Researcher: The target is a response regulator receiver domain-containing protein from Pontibacter, possibly just one domain of it: MARKVYIIDDDDISIYLTSLVLEDAGFADEIHTYSSADDALAALSFTDTAPLPDVILLDLNMPVKSGWDFLEVLRPYEEKLKGKLDVFILTSSIAASDKNLSRNYPLVRGFLHKPLDEESLNYMKQTRNSRV

The starting design is a 67-residue minibinder: MSAAERLVDRAIEAALRIPGFDDAEIDRFIEEVIALLRAQGYSVDDDFERWIRRRIRRRFRRFRRRR

Predicted structure:
Amino acid sequence: MARKVYIIDDDDISIYLTSLVLEDAGFADEIHTYSSADDALAALSFTDTAPLPDVILLDLNMPVKSGWDFLEVLRPYEEKLKGKLDVFILTSSIAASDKNLSRNYPLVRGFLHKPLDEESLNYMKQTRNSRV
Amino acid sequence: MSAAERLVDRAIEAALRIPGFDDAEIDRFIEEVIALLRAQGYSVDDDFERWIRRRIRRRFRRFRRRR
Repeated sequence: MARKVYIIDDDDISIYLTSLVLEDAGFADEIHTYSSADDALAALSFTDTAPLPDVILLDLNMPVKSGWDFLEVLRPYEEKLKGKLDVFILTSSIAASDKNLSRNYPLVRGFLHKPLDEESLNYMKQTRNSRV
Repeated sequence: MSAAERLVDRAIEAALRIPGFDDAEIDRFIEEVIALLRAQGYSVDDDFERWIRRRIRRRFRRFRRRR
């Protein structure tokens, strides 16, 4: 079970419903929500002393900086973050090309569709358990 | 109340905290709640869908008045 989760999504309805699902499942001890990629990046700070989330639930379709732009900002830190932080894309996108593109980002451990369902929760739990 | 009805009420309480949530978003919120219920394994038949729509619209009308 993950301890700290970031939800990054510009849609307030999606944020609140995803949070509700995570709370009901007891998935996380802390849930932090960010309505933009830039706000989430500021919270990550990338210093050695900054606490990291265990899981990021990342939407792709956000204004100004997309979920893809967010992942590109993480590229210099991928080796440092590997094994410490998992990203799961959680999006309304149905494009097969988006799923294929996500494979180019080592931090992305899953490509999930909204709304967050029981199958997706189980997948995330299994992925976290196999790391430990 | 059933577990599904309790989930609807919890979703409403969460949405009432959204700043600027208004009538234009109510229909989208209803569709999202129905999708969420189905994703969690609940059946949403026509009668339950009507109950959901009424419950959400009634709660948001009352909330709007007190603002």

How does it sit on the target?

Modeller: Every structure here is computed rather than measured, as is every gain, loss or lack of change. From the binder's first helix, L7 and R10 lie against target L20, R10 forms a salt bridge with target D24, and A14 meets target Y16. In the following loop, I18 contacts target D12, I13 and Y16.

Binder F21, also in that loop, gathers around target I13 with R28, F29 and E32 of the second helix, and R28 pairs with target D11. Further along, binder L36 covers target L17 and V21, A39 rests on target P115 and D117, and Q40 hydrogen-bonds to the backbone of target L116.

Researcher: The first round is F48->L, in the binder's third helix. What happens?

Modeller: Predicted binding is essentially unchanged. Neither phenylalanine nor leucine keeps a steady contact with the target, and the starting sequence remains the working design.

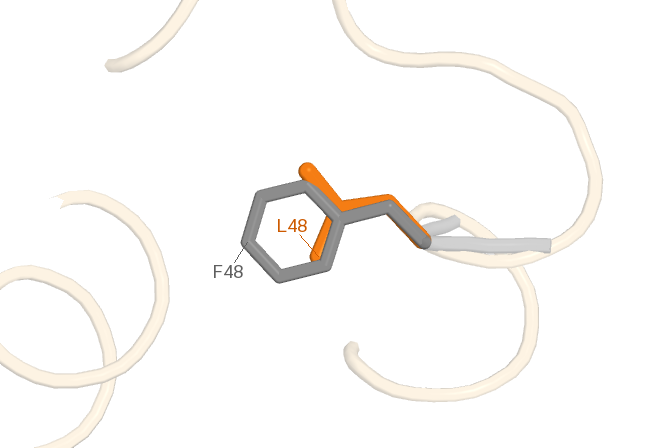
Binder F48->L, with the old side chain gray and the new one orange; target residues, blue in close-ups, are too distant to appear here. The close-ups each come from a single predicted structure, whose polar contacts are dashed; only those that persist from model to model count as bonds in the text.

Researcher: What about R17->K/F21->M, in the first helix and the loop?

Modeller: Predicted binding is improved, and both mutations enter the working design. Lysine settles against target Y16, which arginine only grazes, while methionine keeps phenylalanine's contact with target I13. Laying lysine's hydrocarbon stem on the aromatic ring may help, but the two effects cannot be separated.

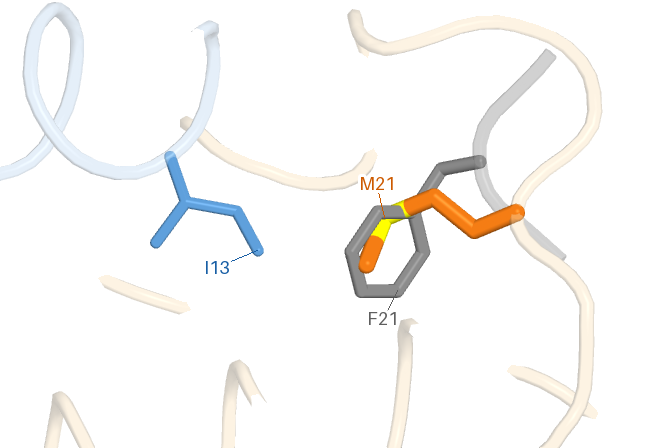
Binder F21->M beside target I13.

Researcher: And L36->Y, in the second helix?

Modeller: It ranks far lower, so leucine stays. Leucine fits against the hydrophobic target residues L17 and V21, whereas the tyrosine variant cannot be placed reliably. A rigid ring with a polar tip may fit this patch poorly.

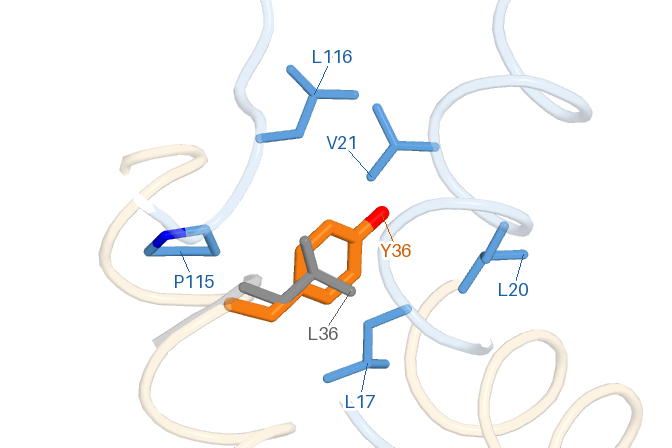
Binder L36->Y among target L17, L20, V21, P115 and L116.

Researcher: How does R10->M/A39->R fare, with one mutation in each of the first two helices?

Modeller: Predicted affinity decreases sharply, and the pair is dropped. No trustworthy arrangement of the complex emerges. Methionine cannot keep the salt bridge to target D24, and arginine may crowd target P115 and D117 where alanine fits. Either could be responsible.

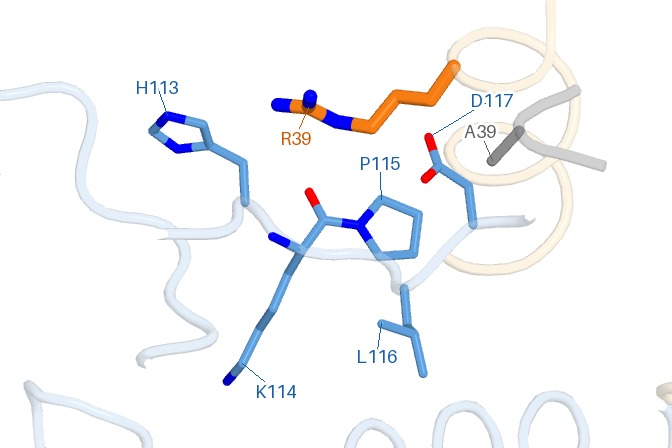
Binder A39->R near target H113, K114, P115, L116 and D117.

Researcher: What does L36->M do?

Modeller: Predicted affinity increases greatly, and this becomes the working design. Methionine retains target L17 and V21 and also reaches target L20, suggesting that a flexible, unbranched chain follows this hydrophobic surface better. Other contacts appear too: binder L7 meets target D24, binder R10 pairs with target E23, and binder Q40 touches target V21.

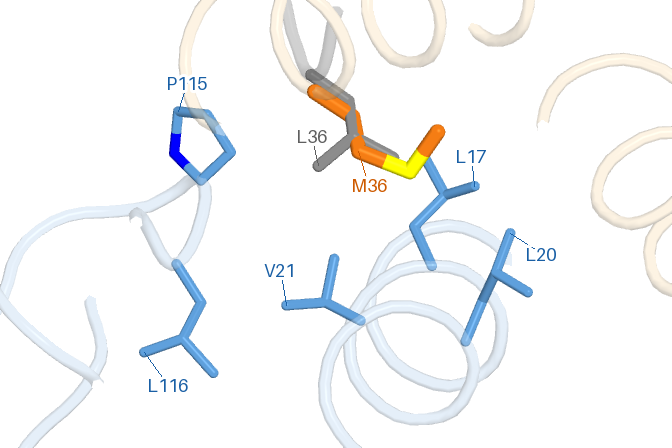
Binder L36->M among target L17, L20, V21, P115 and L116.

Researcher: What comes of A14->E, in the first helix?

Modeller: It is predicted to bind more weakly and is set aside. Glutamate touches target Y16 as alanine does, but binder M21 loses target I13. A carboxylate may be costly to shield from water against an aromatic ring.

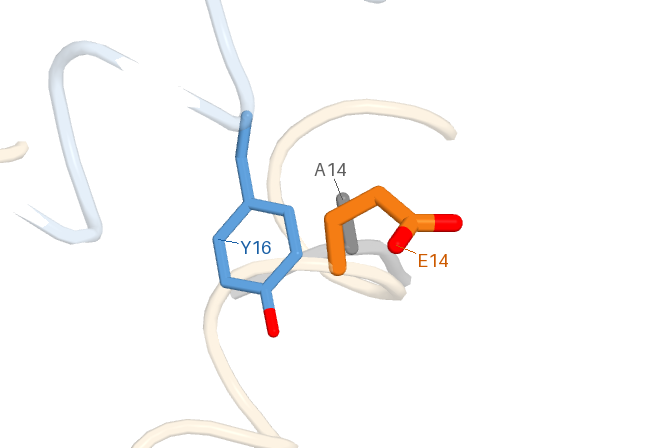
Binder A14->E beside target Y16.

Researcher: And L7->Y/R10->K, on the same helix?

Modeller: The pair ranks lower and is not kept. Tyrosine preserves leucine's contacts with target L20 and D24. Lysine still touches target L20 and pairs with D24, but the salt bridge to target E23 is gone. Arginine's broad charged group may span both acids better, though the tyrosine could also contribute.

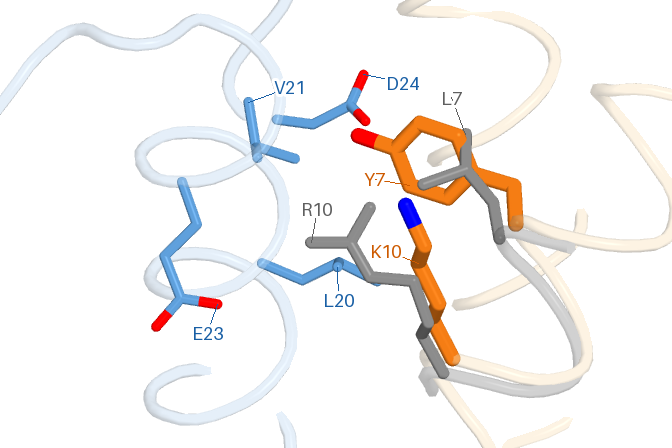
Binder L7->Y/R10->K with target L20, V21, E23 and D24.

Researcher: What is the effect of K17->H?

Modeller: Predicted binding is reduced, so lysine remains. Histidine only skims target Y16, and binder M21 parts from target I13. The short, stiff side chain probably lies along the tyrosine less easily than lysine does.

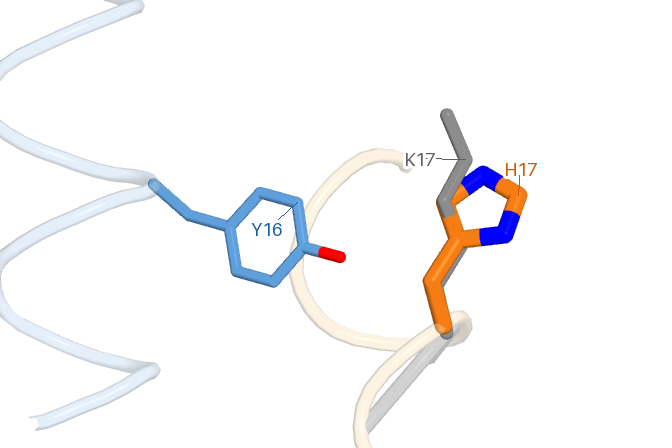
Binder K17->H beside target Y16.

Researcher: How about A14->L/I18->W, in the first helix and the loop?

Modeller: Together they are expected to hurt, and the working design stands. Binder position 14 switches from target Y16 to L20. Tryptophan keeps target Y16 but gives up isoleucine's contacts with target D12 and I13. Binder A15 and M21 now meet target Y16, with M21 leaving target I13. This suggests a local rearrangement, which this round alone cannot assign to either mutation.

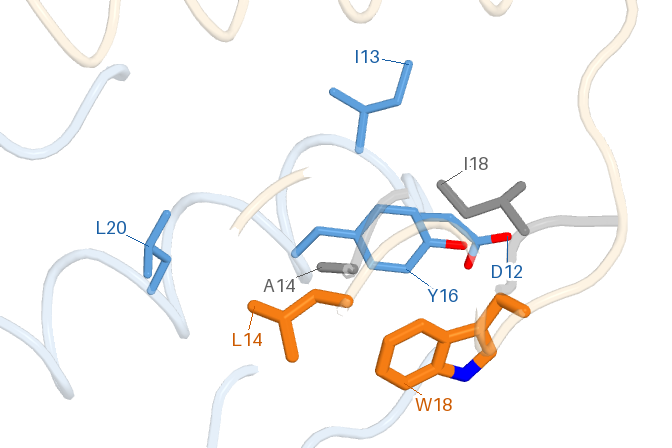
Binder A14->L/I18->W with target D12, I13, Y16 and L20.

Researcher: And I18->V/E32->K, in the loop and the second helix?

Modeller: This ranks much lower and is discarded. Lysine stays on target I13 and gains a salt bridge with target D11. However, the shorter valine holds only target Y16, losing D12 and I13, and binder L7 loses target D24. The new charge pair may not repay the lost packing, or lysine may bring its own cost.

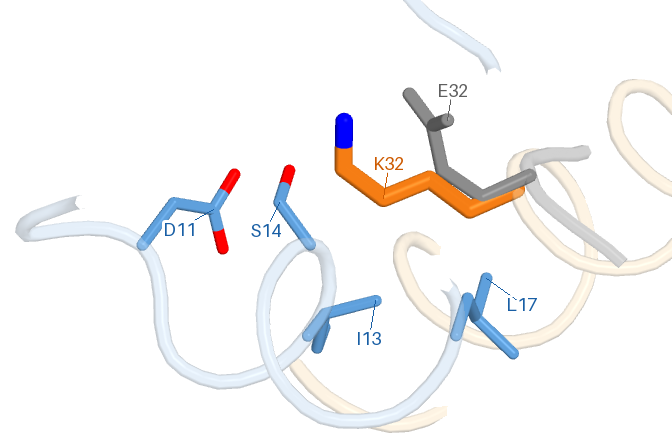
Binder E32->K with target D11, I13, S14 and L17.

Researcher: What happens with Q40->N, in the second helix?

Modeller: Predicted affinity decreases, so glutamine stays. Asparagine keeps the hydrogen bond to the target L116 backbone, adds one to the E118 backbone, and touches target D117 instead of V21. Meanwhile binder M36 loses target L17 and L20, and binder A39 loses target P115. The shorter amide may pull the helix out of position to make its bonds.

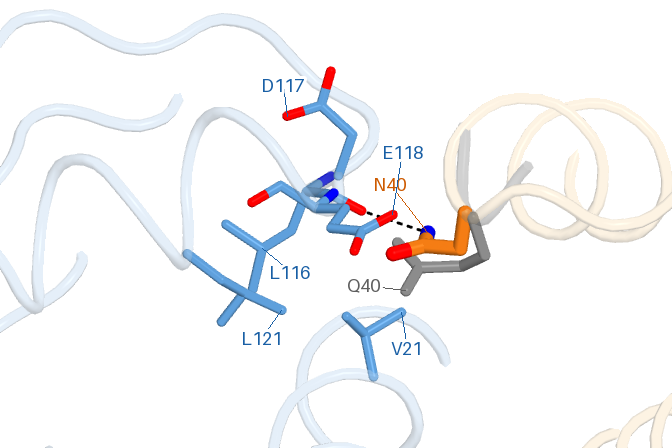
Binder Q40->N with target V21, L116, D117, E118 and L121.

Researcher: How does K17->R/E32->V compare?

Modeller: Predicted binding is greatly reduced, and neither is adopted. The working design touches target Y16 and I13 from these positions, but the variant has no dependable placement. Arginine merely restores a starting residue, so suspicion falls on valine, which is branched near the backbone and less suited to helices, but its effect is not isolated.

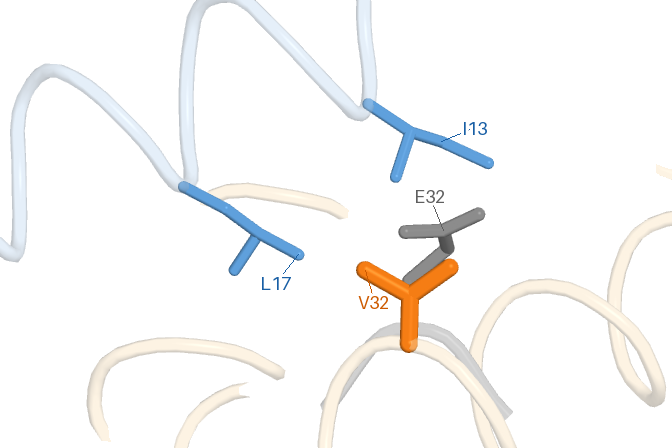
Binder E32->V near target I13 and L17.

Researcher: What about R28->V/Q40->E, both in the second helix?

Modeller: That design is predicted to bind far more weakly and is dropped. Its position on the target is uncertain, so any explanation rests on chemistry. Valine cannot form the salt bridge to target D11, and glutamate lacks the amide hydrogens that glutamine probably offers to the target L116 backbone.

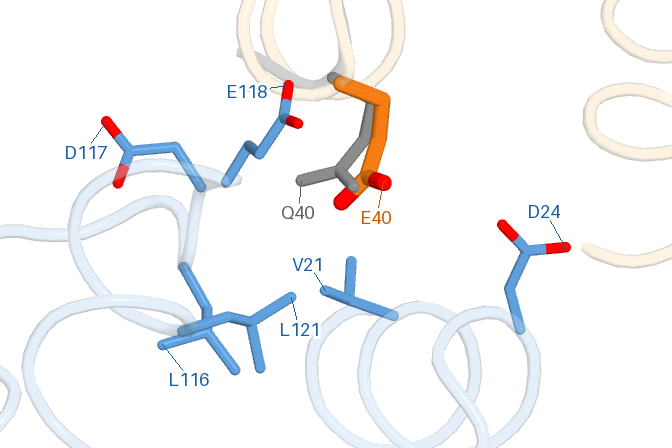
Binder Q40->E with target V21, D24, L116, D117, E118 and L121.

Researcher: And A14->L on its own?

Modeller: It ranks higher and joins the working design. Leucine contacts target Y16 just as alanine does, plausibly covering more of the ring with nonpolar surface. This points to tryptophan, alone or in combination with leucine, as the problem in A14->L/I18->W.

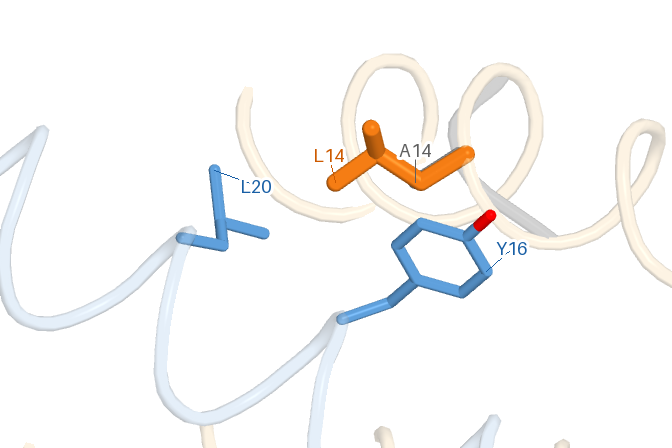
Binder A14->L with target Y16 and L20.

Researcher: What does L7->K do, in the first helix?

Modeller: It is expected to hurt, so leucine is retained. Lysine keeps target L20 and turns the contact with target D24 into a salt bridge. Binder R10 already pairs with that acid, so another positive charge may be worth less than leucine's hydrophobic fit.

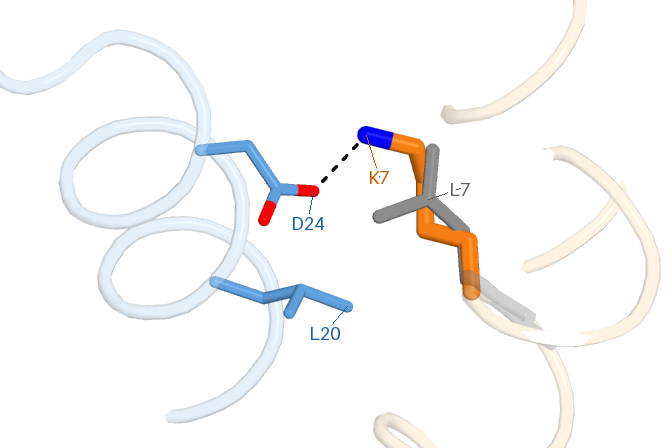
Binder L7->K with target L20 and D24.

Researcher: How does F29->W fare, in the second helix?

Modeller: Predicted affinity decreases steeply, and phenylalanine stays. Tryptophan extends beyond target I13 to Y16 and L17, and binder E32 also gains target L17. Yet binder M36 loses target L17 and L20. The larger ring appears to gain its contacts by displacing more valuable ones.

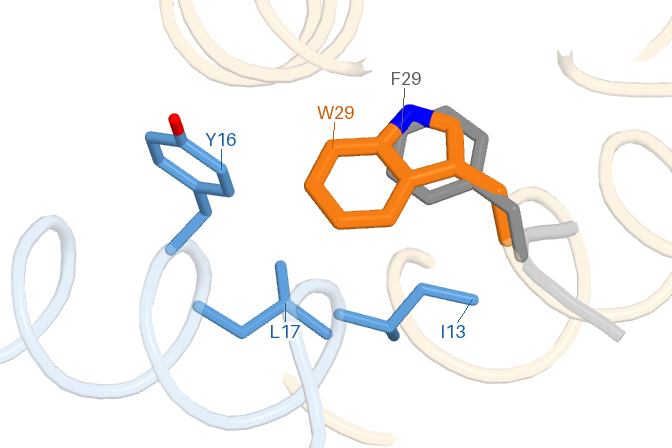
Binder F29->W with target I13, Y16 and L17.

Researcher: And M36->Y?

Modeller: It ranks far below the working design, which keeps methionine. In place of the contacts with target L17, L20 and V21, there is no credible bound arrangement. As with L36->Y, the ring seems too bulky or rigid for the site.

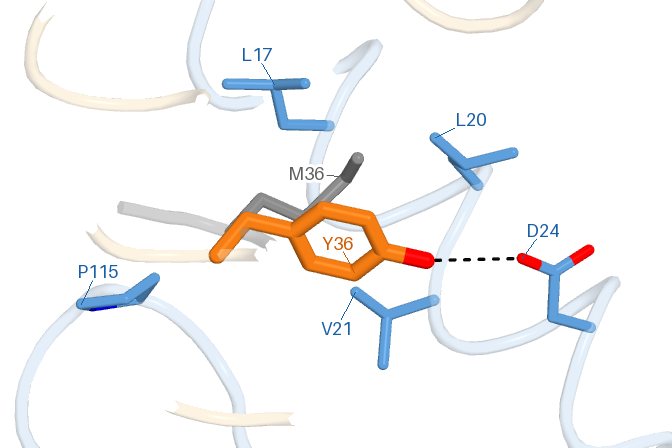
Binder M36->Y among target L17, L20, V21, D24 and P115.

Researcher: What comes of K17->L/Q40->W?

Modeller: Predicted binding is strongly reduced, and the pair is rejected. Leucine rests on target Y16, which lysine only brushes in the current working design. Tryptophan keeps target V21 and the L116 backbone bond while adding target A25 and L121. These contacts do not explain the drop.

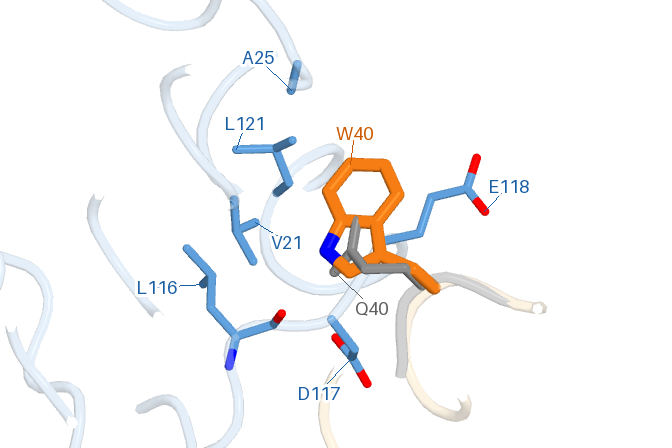
Binder Q40->W with target V21, A25, L116, D117, E118 and L121.

Researcher: Which design ranks highest overall?

Modeller: The one carrying A14->L/R17->K/F21->M/L36->M, which ranks far above the start and has a confidently predicted interface: MSAAERLVDRAIELALKIPGMDDAEIDRFIEEVIAMLRAQGYSVDDDFERWIRRRIRRRFRRFRRRR

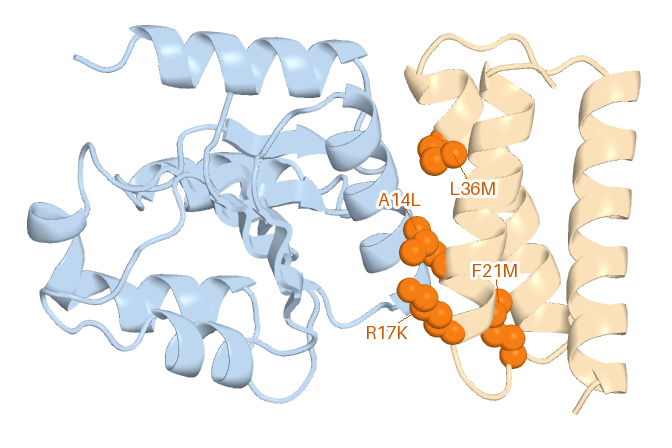
The whole final complex, with the target pale blue, the binder pale orange and the side chains that differ from the start as orange spheres.

Researcher: What does this target want from a binder?

Modeller: The predictions favor closely fitted nonpolar side chains along the target helix bearing I13, Y16, L17, L20 and V21. The clearest evidence is for flexible methionine at binder position 36 and leucine at 14. Binder L7, I18, F29, E32 and V33 complete that cover. Binder K17 and M21 are favored as a pair, though neither is a firm contact in the final model.

Around this core, the favored design has binder R10 pairing with target E23 and D24, and binder R28 with target D11. Binder Q40 bonds to the target L116 backbone, while the small binder A39 makes a backbone hydrogen bond with target E118. Support for the two arginines and the alanine is less direct, since they change only in paired mutations.

The predictions disfavor tyrosine at binder position 36, tryptophan at 29, glutamate at 14, lysine at 7, histidine at 17 and a shorter amide at 40. Extra contacts are not expected to help when they cost the packing of binder I18 or M36.